Side-chain changes in a minibinder for a YlmC/YmxH sporulation protein

The surface covered by the binder ran along a set of beta strands, around a loop between them, and across to a helical segment near the amino terminus. It belonged to a sporulation protein of the YlmC/YmxH family from Bacillota, and the binder was a 90-residue miniprotein. All structures, and all judgments of stronger, weaker or unchanged binding, came from computation rather than measurement.

Target sequence: MVKISDMREKEVINIRDGSRIGVIDDVEVDLGKGIVTAIIIPAPGKVFSFFGKNQDLVIHWKDILKIGIDIILVDLKEVE

Starting binder sequence: PTEAERRYFAYLDELRARRDSEGRVRMSLDELIELFRLLLRVVGLGPKDDSFVLNVAAAYFSSGEPVPMSDPRAAAAKARRMYELVKANQ

Predicted structure:
């Protein structure tokens, strides 16, 4: 396997309880300021309902502590 | 403008057409990769795999002073610095 991990494969880990939140799906970007304002994770567990259209989890940039090689560390209070 | 700059601006304009009232655009990671591939070509940097390009984008948004993406010279210069940083630390 390649030795450089793909951002799409990095696990998002909540530092508060060590839980695996998921993997990043989309980002919110303010292109005019040149900043990311949030990352977006599909509904917890990567499982979605047919009709529920469960809202994706939006993690604001201020709650991201570190983007490492294998993980993205965030600091979130329970969001479920 | 150069061919690279023209392509970058064309794609940037497509993305900006989707911005919300706060000026934010929701982008897939594939769209982020494409934006940064086009931006790196502005400074003559050749193709890298998607993972490398995403790491450059992550560094771009997490290091140094923010740079508007609509200023291609400044944005490409920052992207070049982040490219070298990612290359040196990978």

In the starting model, binder residues V25 and M27 paired through their backbones with target V29 and V27, while binder R26 formed salt bridges with target D26 and D56. The binder's first helix rested on target L31, its second met target R8 and I24, and its third stretched from target S5 and M7 to G34, I35 and V36.

For the V25->F mutant, the predicted affinity declined relative to the starting design. Like valine, phenylalanine hydrogen-bonded through its backbone to target V29 and lay against target L31, but binder P66 lost its contact with target I35. Valine is compact and well suited to strands, and the ring may have added bulk without finding a new partner.

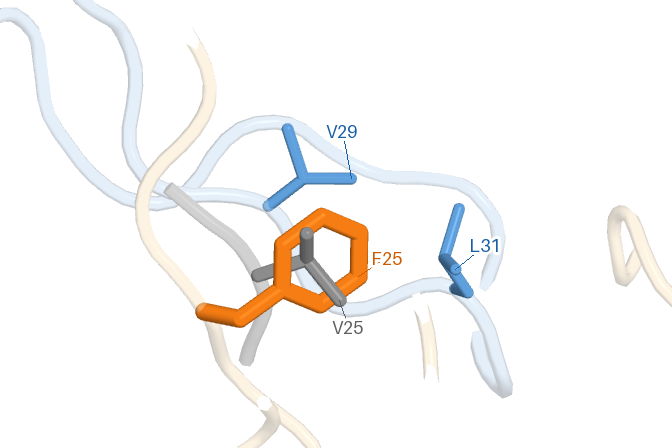
V25->F beside target V29 and L31, with the old side chain in gray, the new one in orange and target residues in blue. These views use one predicted model apiece and draw its polar contacts as dashes; some don't hold up in repeat predictions, and the text doesn't count them.

Applied to the starting design, F61->L was predicted to be binding-neutral. In the third helix, leucine covered the same target residues as phenylalanine, V29, G34, I35 and V36, and added a backbone hydrogen bond to V36. Nearby, binder Y60 met target G34, binder P66 moved from target I35 to K33, and binder V67 bonded to the K33 backbone. An aromatic ring seemed unnecessary here, but the starting design was retained.

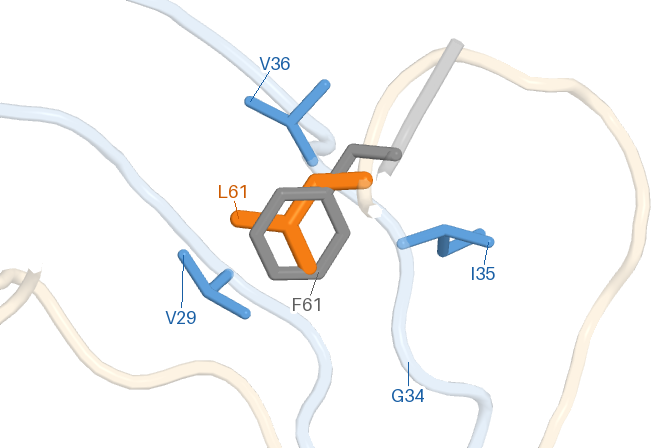
F61->L with target V29, G34, I35 and V36.

After L12->E, the binder was expected to hold the target about as tightly as before. Leucine in the first helix had rested against target L31, which glutamate only grazed. Binder L15, V25 and M69 also covered that residue, perhaps making the loss easy to absorb. The mutation was not kept.

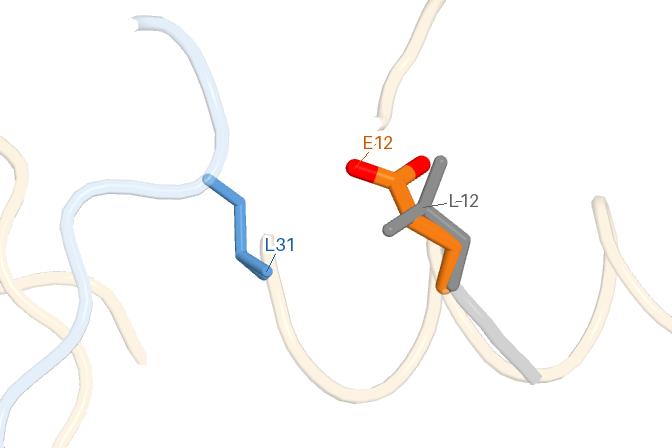
L12->E with target L31.

For the F61->V/P68->E mutant, computed affinity held steady. Valine no longer reached target V29, although it kept G34, I35 and V36 and bonded to the V36 backbone. Loop position 68 remained at the fringe of the interface. Binder R16 and M27 gained contact with target L31, and Y60 with target G34, while binder P66 left target I35 and binder M69 lost its backbone bond to L31. These changes may have offset one another, and neither mutation was adopted.

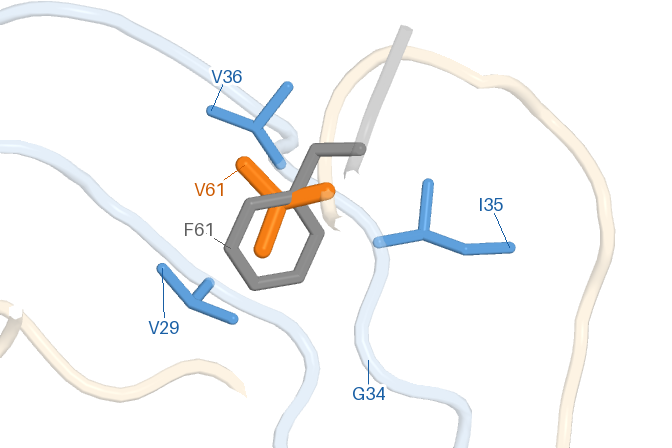
F61->V with target V29, G34, I35 and V36.

Introduced into the starting design, F61->K disfavored binding in the prediction. Lysine touched target I35 and W61 but gave up V29, G34 and V36, and the binder shifted on the target. Binder L32 reached target V27 and V36, whereas binder P66 and M69 came away from target I35 and L31. Since leucine and valine had been tolerated, the likely difficulty was placing a charge on a nonpolar patch.

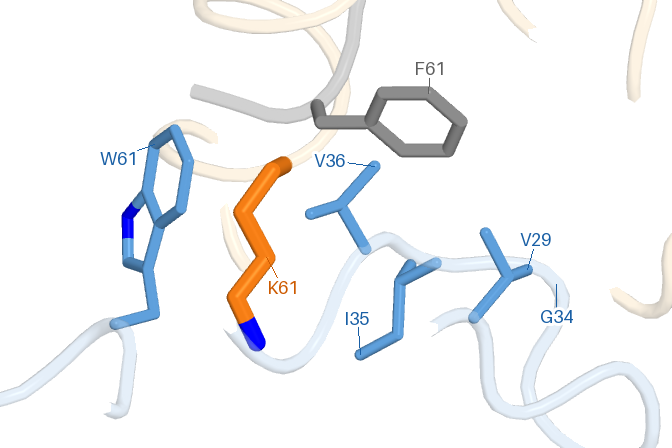
F61->K with target V29, G34, I35, V36 and W61.

After S51->A, the binder was predicted to grip more tightly than the starting design. Serine in the third helix had hydrogen-bonded to the backbone of target S5. Alanine instead sat against target D6, while binder N55 took over the bond to S5 and binder Q90 met target I4. Alanine favors helices, and it may have steadied this one at little cost because the target backbone found another partner. This mutant became the best design so far.

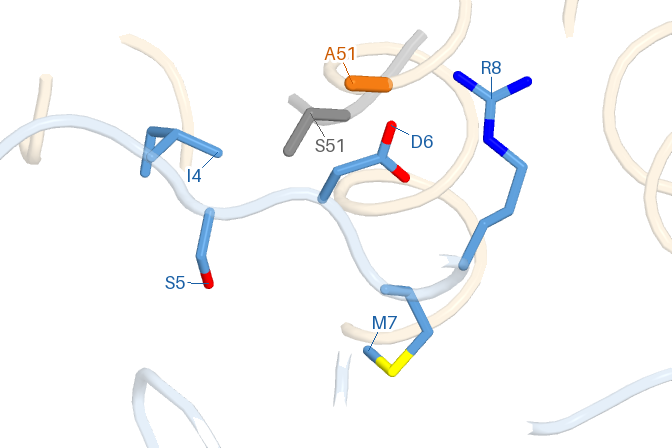
S51->A with the target segment from I4 to R8.

With F61->L added to the A51 design, the predicted affinity stayed level. Leucine again preserved the contacts with target V29, G34, I35 and V36, and backbone bonds again formed to target V36 and K33 as binder P66 left target I35. The extra hydrogen bonds brought no evident benefit, and F61 stayed.

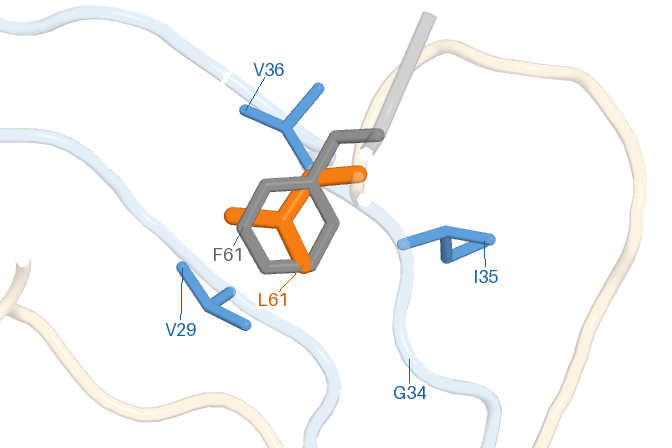
F61->L in the A51 design, with target V29, G34, I35 and V36.

Applied to the best design so far, I33->T was neutral for modelled binding. Both isoleucine and threonine at this second-helix position merely brushed target R8, so the change in polarity probably had little to act upon. It was not carried forward.

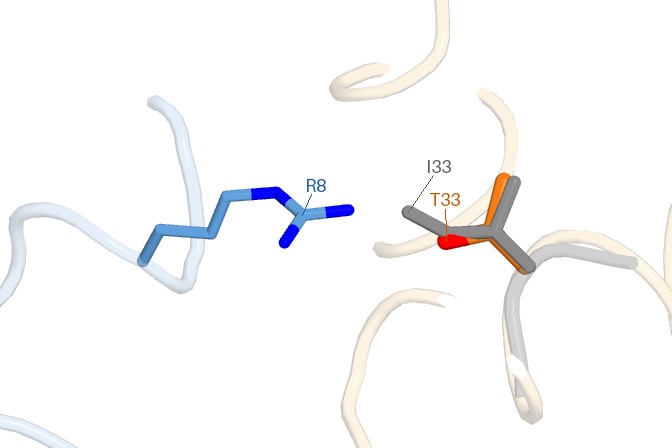
I33->T with target R8.

After A58->F, the binder was expected to hold on more tightly than the best design so far. Alanine in the third helix had scarcely reached target M7, whereas phenylalanine lay against M7, V27 and W61. The ring appeared to fill a hydrophobic space that a methyl group left open, shielding nonpolar surface from water. F58 was carried forward with A51.

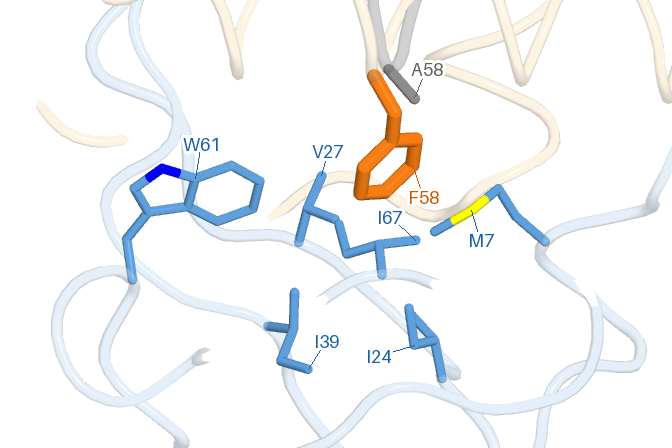
A58->F among target M7, I24, V27, I39, W61 and I67.

For the F58->M/P68->D mutant, the computed affinity fell. Methionine retained target M7 and W61 but lost V27. Aspartate settled against target G32, and binder V67 gained a backbone bond to target G34. A flexible chain may have filled the space less well than a ring, although this pair alone could not assign the loss to either mutation.

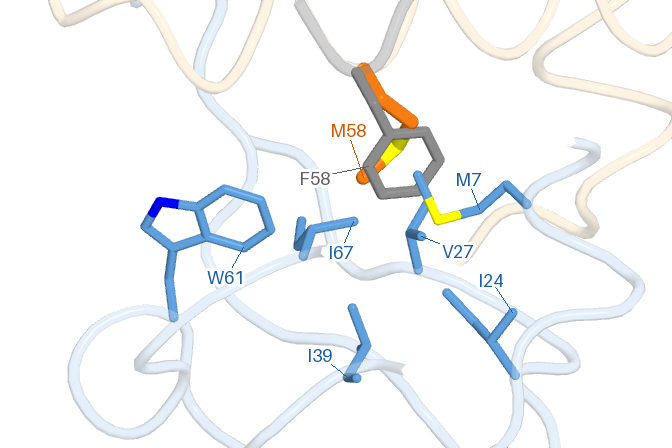
F58->M among target M7, I24, V27, I39, W61 and I67.

Made together in the best design so far, R16->L/F61->L favored predicted binding. Arginine in the first helix had hardly touched target L31, but leucine packed against it, as did neighboring binder L15. Binder L61 kept the contacts of phenylalanine and added the backbone bond to target V36. The earlier neutrality of F61->L pointed toward better burial of target L31 as the cause, but neither mutation was tested alone alongside F58. Both were kept.

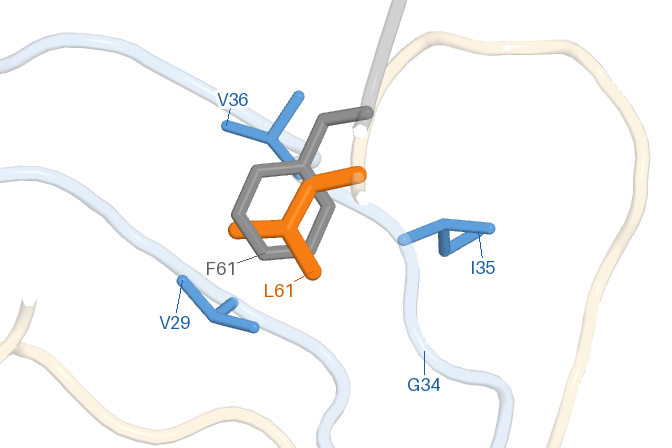
F61->L from the double mutant, with target V29, G34, I35 and V36.

After M27->Y, the modelled binder held the target more loosely than the best design so far. Tyrosine preserved the strand pairing with target V27 and the contact with V29, and it also reached L31. Binder L12 and L15, however, both lost touch with L31. The rigid ring may have crowded the first helix aside, a cost apparently not repaid by new contacts of binder L32 with target V27 and binder N55 with target I4.

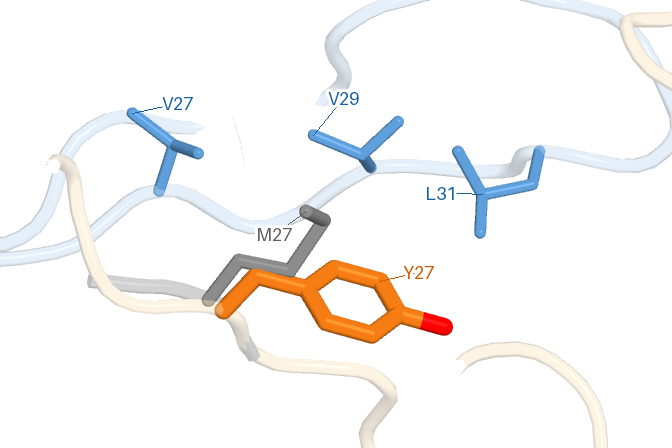
M27->Y with target V27, V29 and L31.

For P68->D alone, the predicted affinity was essentially unchanged, and proline was retained. Proline had skimmed target L31, G32 and K33, while aspartate rested on G32 and binder V67 again bonded to the target G34 backbone. This suggested that F58->M had caused the loss in the earlier pair, although the background had since changed.

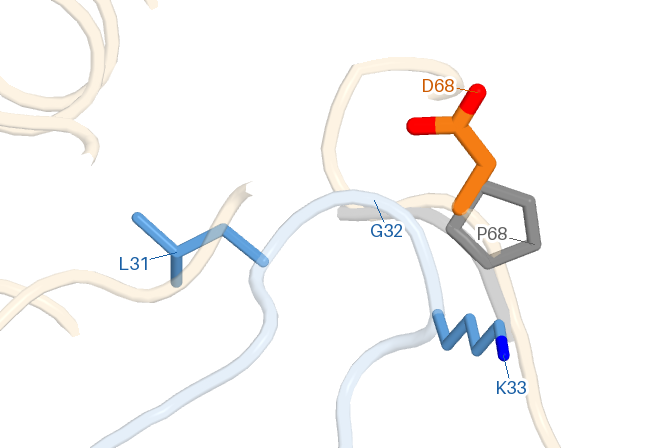
P68->D with target L31, G32 and K33.

Applied to the best design so far, A51->E/L54->W was predicted to disfavor binding strongly. Glutamate lost alanine's contact with target D6 and only grazed I4, and tryptophan kept target M7 but lost leucine's contact with R8. Binder F58 moved from target V27 to I67, and binder D30 gained a salt bridge to target R8. Repulsion near the acidic D6, crowding by the large indole ring, or both could have unseated the third helix.

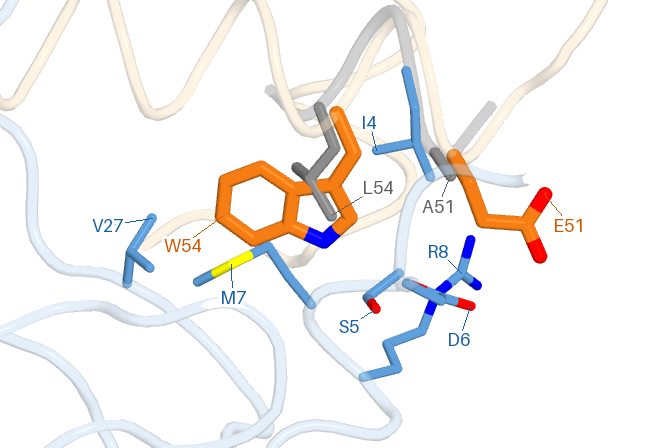
A51->E/L54->W with target I4, S5, D6, M7, R8 and V27.

After L16->M, the computed hold on the target was about as tight as before. Methionine lay against target L31 as leucine had, and binder M27 also came into contact with it. Either nonpolar side chain seemed adequate, and leucine remained.

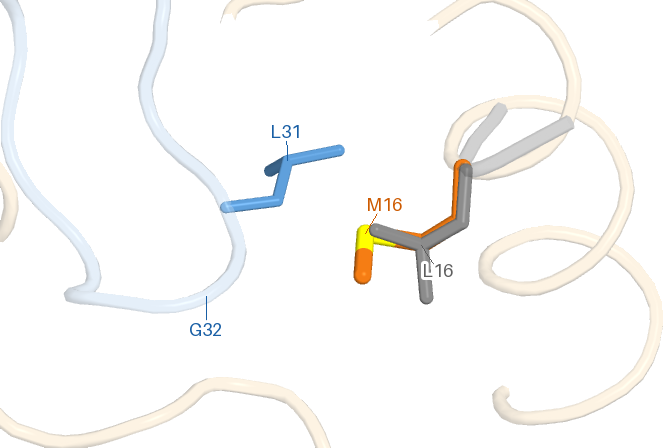
L16->M with target L31 and G32.

For the D49->W mutant, the predicted affinity dropped. Aspartate in this binder loop had only brushed target I4, and tryptophan found no consistent partner. Elsewhere, binder D30 gained a salt bridge with target R8, binder P66 met target I35, and binder D20 no longer lay close to the like charge of target E28. These contacts did not explain the decline.

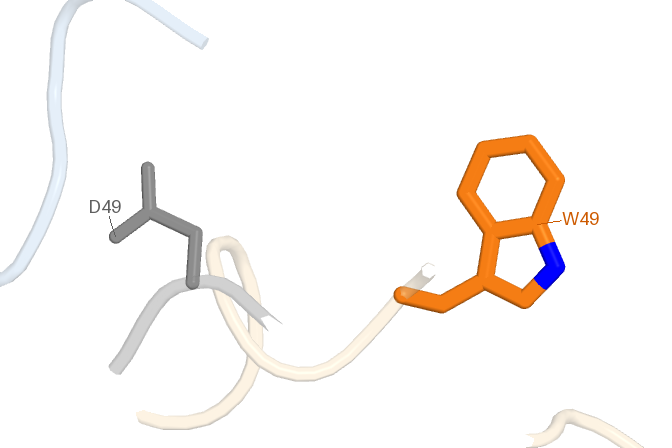
D49->W, with the old binder laid onto the new pose and no target residue near enough to draw.

Introduced into the best design so far, P66->D was computed to be binding-neutral. Aspartate in this loop lay against target K33 just as proline had. Despite the opposite charges, no salt bridge appeared, and the mutation was not kept.

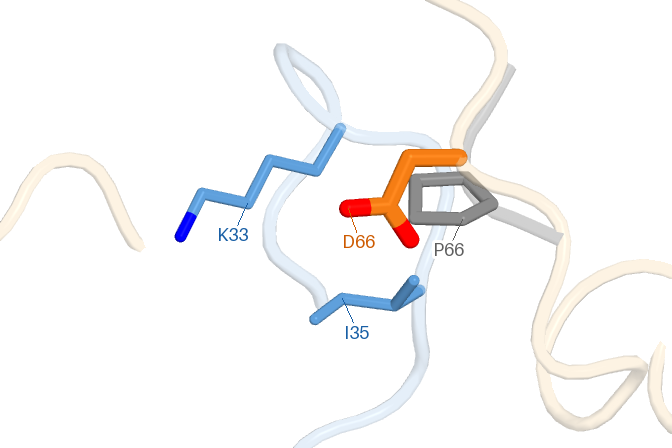
P66->D with target K33 and I35.

The best design overall carried R16->L/S51->A/A58->F/F61->L. Its predicted binding was far better than that of the starting design, and its interface was modelled with confidence.

Final binder sequence: PTEAERRYFAYLDELLARRDSEGRVRMSLDELIELFRLLLRVVGLGPKDDAFVLNVAFAYLSSGEPVPMSDPRAAAAKARRMYELVKANQ

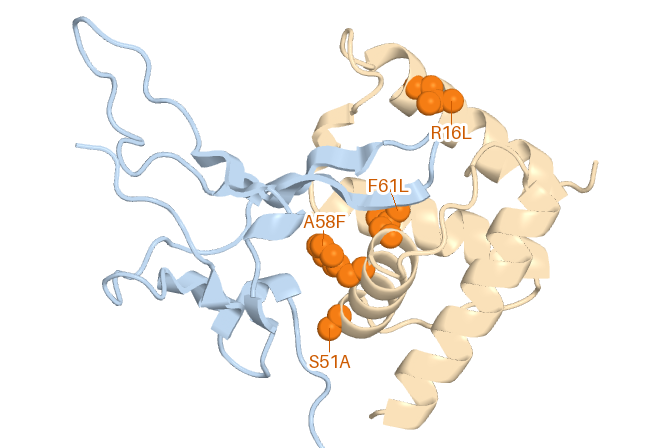
The final complex, with the target in pale blue, the binder in pale orange and side chains that differ from the start as orange spheres.

Taken together, the predictions favored a binder that paired a strand with target V27 and V29 and surrounded that pairing with well-fitted nonpolar side chains. On the binder strand, V25 and M27 fared better than aromatic replacements, and the unvaried R26 supplied salt bridges to target D26 and D56. The binder's third helix did best with a small alanine at 51 beside target D6, leucine at 54, and phenylalanine at 58 against target M7, V27 and W61. Binder position 61 suited a nonpolar residue over target G34, I35 and V36, and position 16 suited leucine or methionine against target L31. Binder positions 12, 33, 66 and 68 accepted the polar residues tried. The changes the predictions argued against were lysine at 61, phenylalanine at 25, tyrosine at 27, tryptophan at 49, probably methionine at 58 and, above all, glutamate at 51 combined with tryptophan at 54.